Client: The target is the transcriptional regulator MraZ from Verrucomicrobiota: MSIFRHFRFGPLDRQLDTKGRISLPVDWRPPAEESFYLVKVKVFGVPGLRALTQGAFAKKLEDIEGLPDSTPRLRDQAKNMLFGATVEGNVSAQGKLTIPKALAEAHGMSLPGTVTLIGRGDSFEIFTPENATTLETAEAREREENSMINDVLNLS

The starting design is a 64-residue minibinder: SKRPPQRFVYRFRSSESSNILNLEFYIDEDGDVFAPPPQLRRFMTDEQREFYDRALAEAERLAR

The predicted pose of the binder on its target:
Amino acid sequence: MSIFRHFRFGPLDRQLDTKGRISLPVDWRPPAEESFYLVKVKVFGVPGLRALTQGAFAKKLEDIEGLPDSTPRLRDQAKNMLFGATVEGNVSAQGKLTIPKALAEAHGMSLPGTVTLIGRGDSFEIFTPENATTLETAEAREREENSMINDVLNLS
Amino acid sequence: SKRPPQRFVYRFRSSESSNILNLEFYIDEDGDVFAPPPQLRRFMTDEQREFYDRALAEAERLAR
């Protein structure tokens, strides 16, 4: 029985082909015939794409619905922003994720070119290699500035 | 005939609430349409759902 998924910090490079396809690690692929939801994100100010399973995306919606804000306008705004940042990312039977070409180009990704995948547990993120390096530096700085995160997770 | 890859943003503002829903669609050079997941319609109001359906239909028309 597998107890844990593999968690990774640091780049895992993959080739993005001319049609916007990336071969995913086997352990990162969704159940057969399920798509990822591709969400435009900024992580520590660094632009990228986040790929969520349908279950992971549903959790994000549940978190928004659970906000303690007494005004429904804020919840509606958050939902609309999430919907507006999201596009479907199909995954082939061979485990290739397709990113719309214009979306990849808007994020500075070359087609063909190398992208960096960063596993985040029930989701992963896609960056240019340059932006992945920038993100890694920003994450290291945040860990140094926030000892509670380091104490809770015992990360170095 | 086919076109260069394109990105379309359709904006919907519900009356009275000032909240804005942007829906982004992409059409590649093969005419494939990439849309917000249709499963999102379950979490939309009737007005937003009608807007989604119109936007998708327009994107599919442009991609033909």

What does the site look like?

Consultant: The target's helices present Phe57, Leu61 and Phe83, along with polar Arg73, Asp76 and Asn80. Its strands contribute Tyr37, Lys40, Thr86 to Glu88, and Thr98, and the site extends to Pro100 and Lys101. Every structure here is predicted, and every binding outcome is computed from those models rather than measured.

Client: The first step is L40M, in the binder's first helix. What happens?

Consultant: The modelled interface improves, and this variant becomes the baseline. Leu40 rests against the target's Phe57 and Phe83, while Met40 keeps both and also reaches Thr86. The longer, flexible side chain probably fills this space more completely.

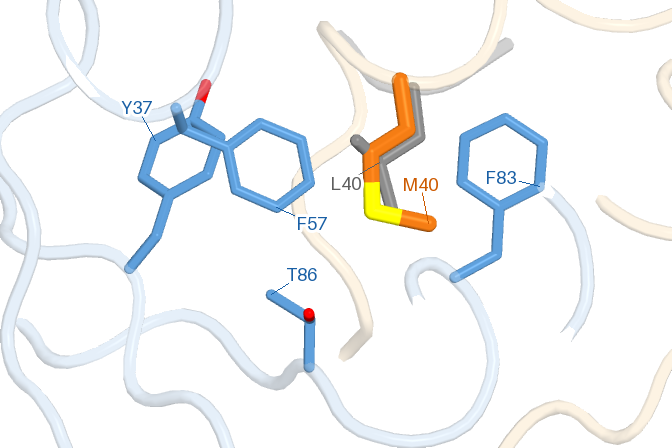
L40M near target Tyr37, Phe57, Phe83 and Thr86, with the old side chain gray, the new one orange and target residues blue. These views use one predicted model apiece and draw its polar contacts as dashes; the description keeps to bonds found in a majority of the models.

Client: What about M40W with F43L, in the same helix?

Consultant: Predicted affinity is much lower, so the baseline stays. Trp40 adds contacts with the target's Leu61 and Leu82, and Leu43 keeps target Leu61 and Phe83 while gaining Glu65 and Lys79. More contacts need not mean a better fit. Tryptophan may be too bulky, or the ring of Phe43 may be missed, but this step cannot separate the two.

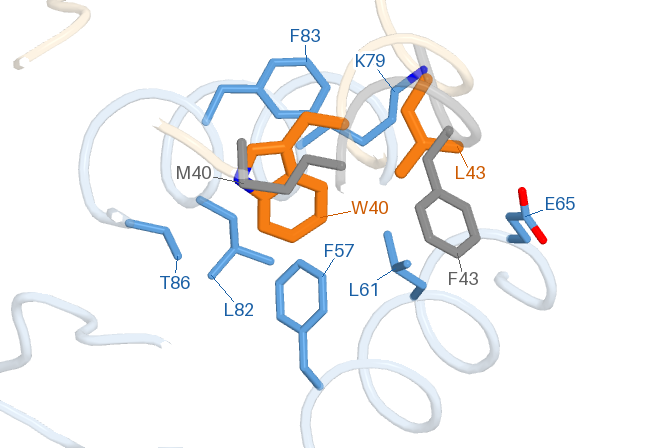
M40W and F43L among target Phe57, Leu61, Lys79, Leu82 and Phe83.

Client: And the charge reversal E29K, in a binder loop?

Consultant: The modelled interface is about as good as before, and the mutation is not kept. Glu29 forms a salt bridge with the target's Lys101, whereas Lys29 finds no stable partner. That bridge apparently contributes little.

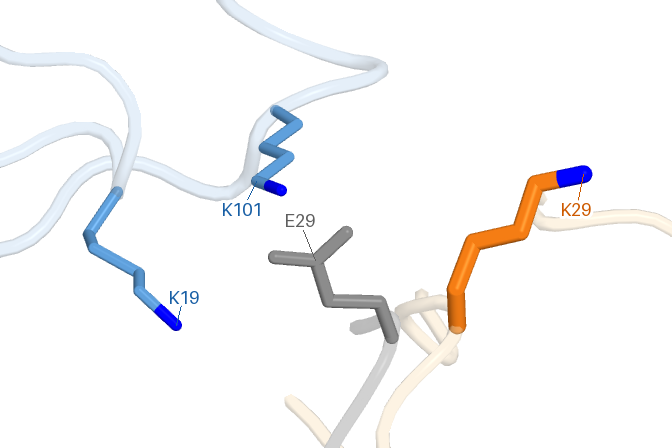
E29K with target Lys19 and Lys101.

Client: How does M44L fare, just after the first helix?

Consultant: The modelled interface deteriorates sharply, so Met44 stays. Either residue touches the target's Phe83, but with leucine here the binder's Met40 loses contact with target Phe57 and Thr86. The branched side chain may disturb how its neighbours settle.

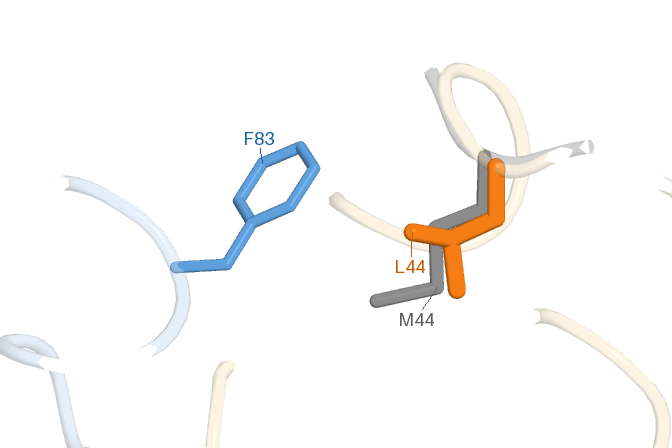
M44L beside target Phe83.

Client: What does Q39S do, in the first helix?

Consultant: Predicted affinity is much higher, giving a new baseline. Gln39 only grazes the target's Tyr37, Gln54 and Glu88, while Ser39 hydrogen-bonds to Tyr37. The backbones of binder Met40 and Ile20 also gain hydrogen bonds to target Tyr37 and Asn80 respectively, and binder Glu29 settles against target Lys101. A small polar side chain seems to let the surfaces sit closer.

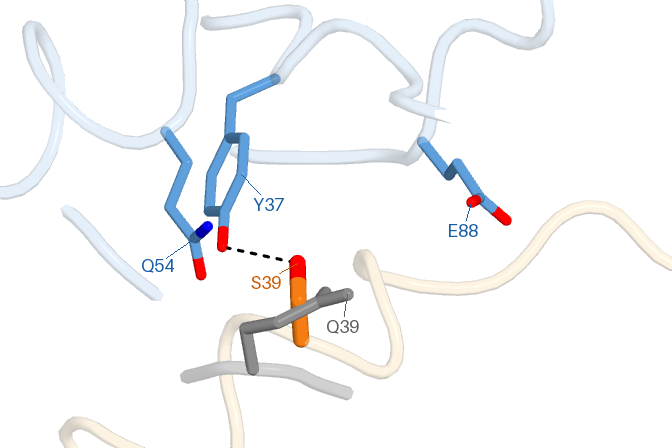
Q39S with target Tyr37, Gln54 and Glu88.

Client: And R42K, a turn further along?

Consultant: Predicted affinity is essentially unchanged, and Arg42 stays. Both side chains merely brush the target's Gln54. Binder Glu29 loses its packing against target Lys101, at no evident cost.

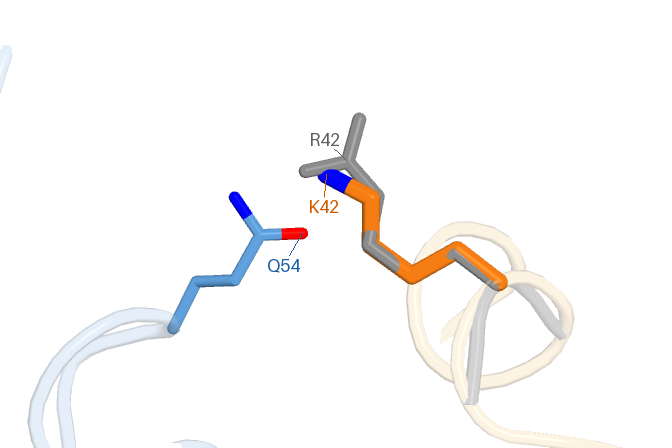
R42K near target Gln54.

Client: Suppose L21P, in the second strand, comes with A35V, in a loop?

Consultant: The modelled interface deteriorates, and neither is kept. Pro21 still meets the target's Asn80 and Phe83, and Val35 keeps the backbone hydrogen bond to target Glu88. However, binder Asn19 loses target Arg73 and Gln77, and binder Ile20 loses its bond to Asn80. Proline lacks an amide hydrogen and often distorts strands, which could explain these nearby losses, though valine may share the blame.

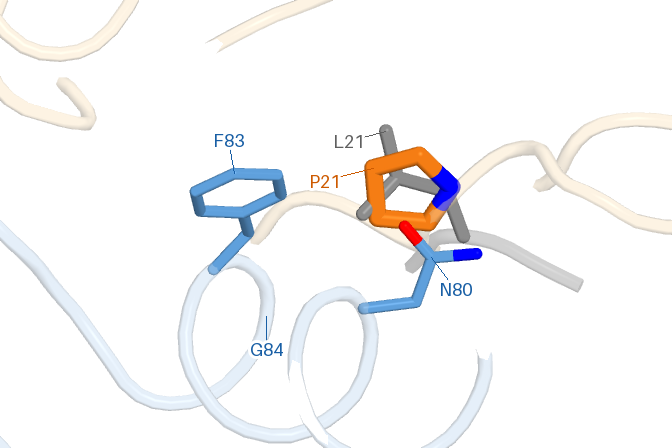
L21P with target Asn80, Phe83 and Gly84.

Client: What comes of S39L?

Consultant: Lower predicted affinity, so Ser39 remains. Leucine lies against the target's Tyr37 and Ala58 but cannot make serine's side-chain hydrogen bond. Binder Phe43 gains target Glu62, Glu65 and Lys79, while binder Asn19 and Ile20 lose their bonds to target Arg73 and Asn80. This suggests that the larger residue shifts the binder.

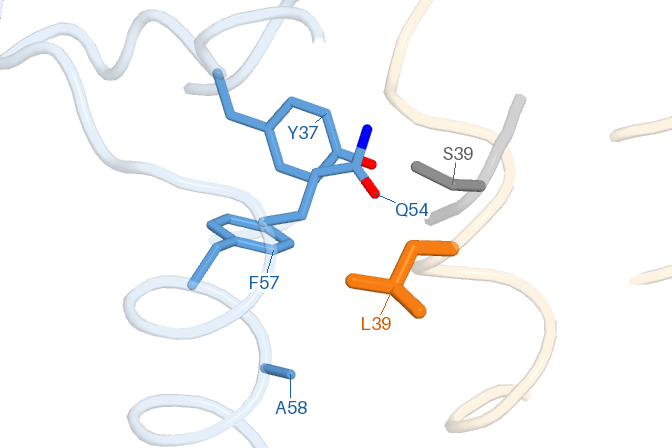
S39L among target Tyr37, Gln54, Phe57 and Ala58.

Client: How about Q6R, in the first strand?

Consultant: The modelled interface holds steady, as does the baseline. Glutamine and arginine alike hardly reach the target's Ala102, so the added charge appears to have little to act on.

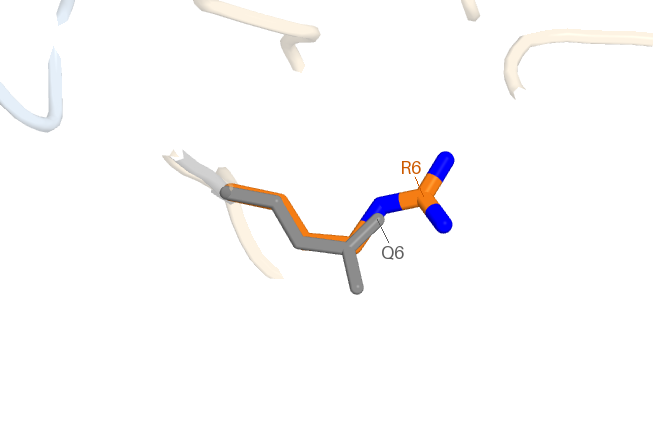
Q6R, with no target residue close enough to be drawn.

Client: What happens with two loop mutations, S17T and E29P?

Consultant: The modelled interface improves, and both join the baseline. Thr17 keeps serine's backbone hydrogen bond to the target's Arg73 and adds a hydrogen bond to Asp76. Pro29 gives up the salt bridge with target Lys101 but still leans on that residue. Binder Asp28 now packs against Lys101 and bonds to its backbone, and binder Leu23 meets target Phe83. The new threonine bond or a stiffer loop could each help, and neither is isolated here.

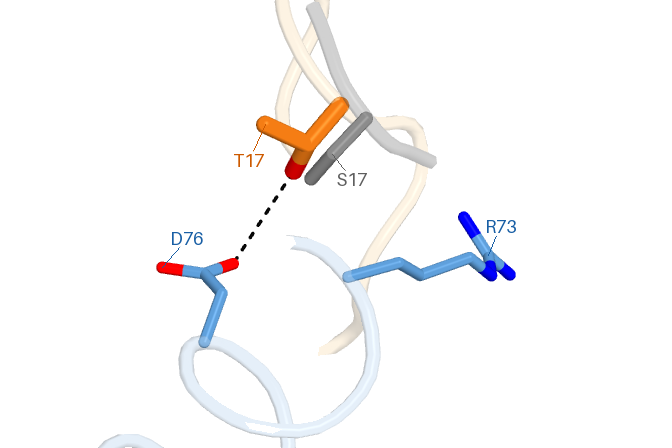
S17T with target Arg73 and Asp76.

Client: And P36V, in the loop before the first helix?

Consultant: Predicted affinity is far lower, and Pro36 is retained. Proline only skims the target's Thr86, Val87 and Glu88, and valine does much the same. Yet binder Pro37 and Met40 both lose target Thr86, and binder Phe43 loses target Tyr37, although binder Thr17 gains packing on target Asp76. Proline's rigidity probably holds its neighbours in position.

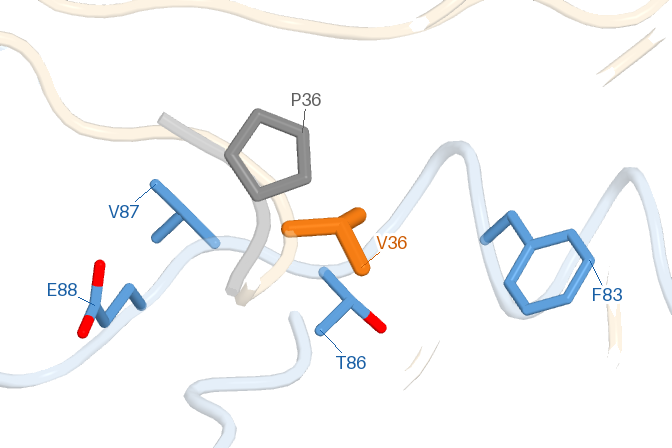
P36V near target Phe83, Thr86, Val87 and Glu88.

Client: What about F34R, in the third strand?

Consultant: Here the modelled interface deteriorates, so Phe34 stays. Its ring covers the target's Thr98 and Pro100, whereas arginine keeps only Pro100. A flat, nonpolar side chain seems to suit this patch better than a flexible, charged one.

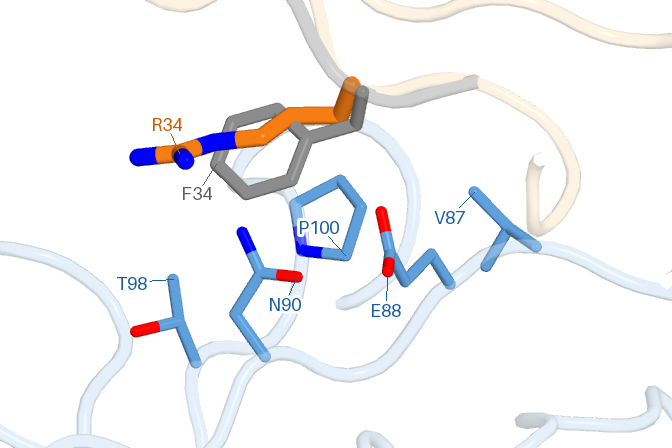
F34R with target Val87, Glu88, Asn90, Thr98 and Pro100.

Client: And Y26I, in the second strand, together with F34D?

Consultant: Predicted affinity is much lower, and the pair is dropped. In the baseline, Tyr26 lies against the target's Val87, Pro100, Ala102 and Leu103, sharing Pro100 with binder Phe34. The variant cannot be placed reliably on the target, so its contacts are unknown. Removing both rings and bringing a charge to a largely nonpolar patch is a plausible cause, but each mutation's share is unclear.

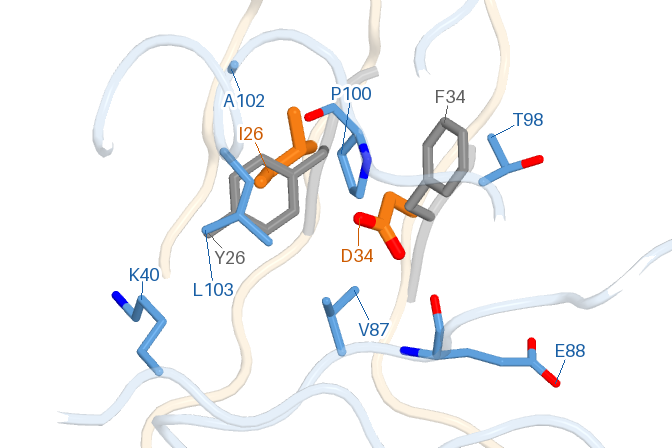
Y26I and F34D laid onto the earlier design's pose, near target Val87, Thr98, Pro100, Ala102 and Leu103.

Client: How does R42N compare with the baseline?

Consultant: Predicted affinity is about level, and the mutation is left out. Asparagine, like arginine, has only a glancing contact with the target's Gln54, so the positive charge looks dispensable.

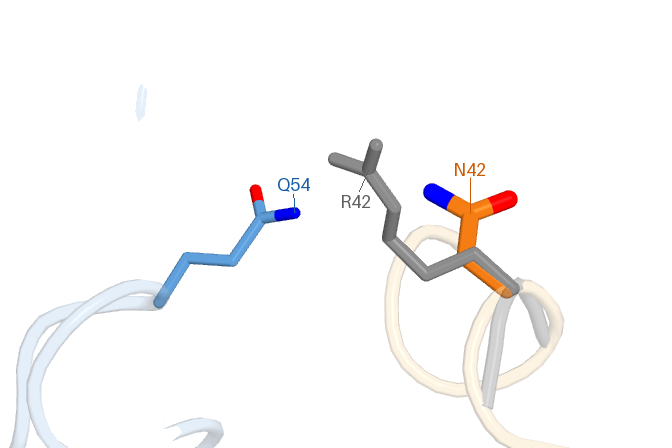
R42N beside target Gln54.

Client: And a nonpolar residue there, R42I?

Consultant: It makes no appreciable difference to the modelled interface, and Arg42 stays. Isoleucine also sits at the fringe of target Gln54. With charged, polar and nonpolar residues faring alike, this position appears peripheral.

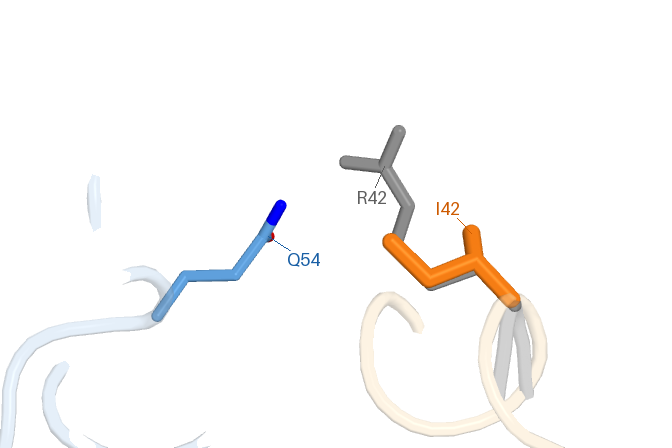
R42I beside target Gln54.

Client: What do L21Y and E24A do, both in the second strand?

Consultant: Together they lower predicted affinity, and the baseline stands. Tyr21 keeps the target's Asn80 and hydrogen-bonds to Asp76, but loses leucine's contact with Phe83. Ala24 forfeits the salt bridge to target Lys40 and scarcely reaches Gly84. Either loss could matter, and the new bond evidently does not compensate.

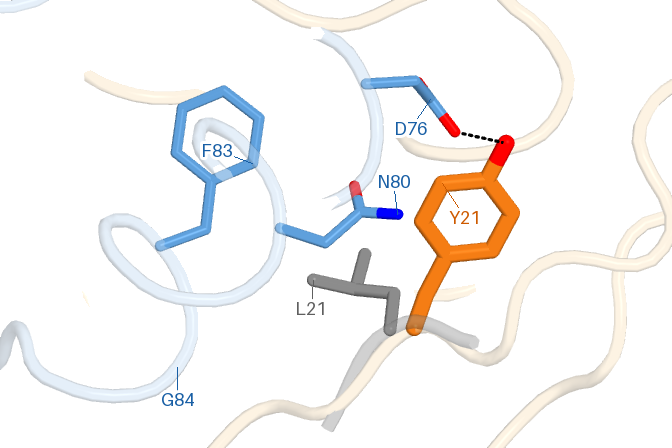
L21Y with target Asp76, Asn80, Phe83 and Gly84.

Client: What does S39L do now that the baseline carries Thr17 and Pro29?

Consultant: The modelled interface deteriorates again, and serine is kept. Leu39 trades hydrogen bonds to the target's Tyr37 for packing against Tyr37 and Ala58, and binder Phe43 gains the same partners as before. This time binder Met40 loses target Tyr37 and Thr86. In both settings, leucine seems to unsettle contacts beyond its own.

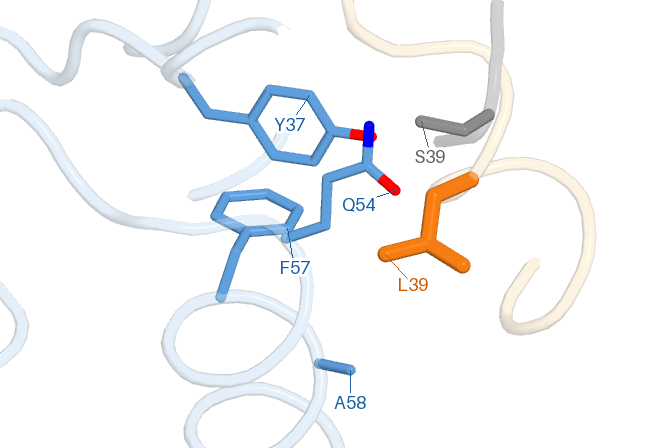
S39L with target Tyr37, Gln54, Phe57 and Ala58.

Client: And P36D?

Consultant: Predicted affinity is far lower, so the baseline is unchanged. Proline's contacts are light, and the aspartate variant has no dependable placement, so contacts cannot explain the result. Together with P36V, it suggests that the loop relies on proline's shape. Repulsion from the target's Glu88 might add to the cost.

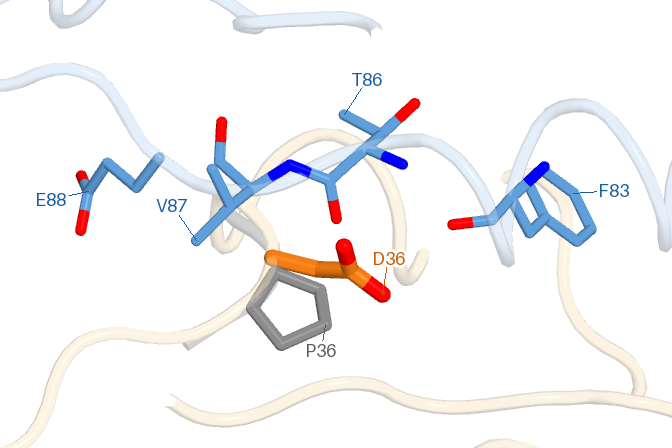
P36D laid onto the earlier design's pose, near target Phe83, Thr86, Val87 and Glu88.

Client: Which design ranks highest overall?

Consultant: The one carrying S17T, E29P, Q39S and L40M. Its interface is modelled with confidence, and its predicted affinity is much higher than the starting design's. Its sequence is: SKRPPQRFVYRFRSSETSNILNLEFYIDPDGDVFAPPPSMRRFMTDEQREFYDRALAEAERLAR

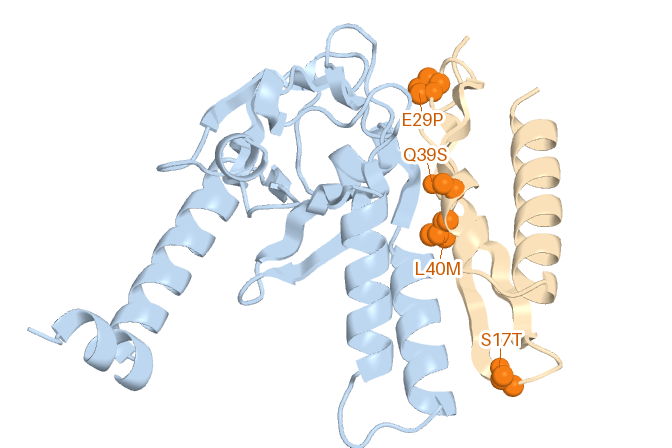
The whole final complex, with the target pale blue, the binder pale orange and side chains that differ from the start as orange spheres.

Client: So what does this target want from a binder?

Consultant: The predictions favor a well-fitted nonpolar cluster around the target's Phe57 and Phe83, with flexible methionines at binder positions 40 and 44. Binder Phe43 and Leu21 belong to it too, though they are changed only in pairs. At the target's Pro100 patch, they favor the binder's aromatic Phe34 and probably Tyr26.

Among polar contacts, they favor a small hydrogen-bonding serine at binder position 39, facing target Tyr37. With less certainty, they support Thr17 facing target Asp76, in combination with Pro29, and Glu24 facing target Lys40. They also favor keeping binder Pro36, despite its slight contact with the target.

Binder positions 6 and 42 tolerate the substitutions tried, and position 29 appears not to need its salt bridge. The predictions argue against leucine at 39 or 44, a charge at 34 and replacing Pro36. From paired mutations only, they also caution against tryptophan at 40 and proline or tyrosine at 21.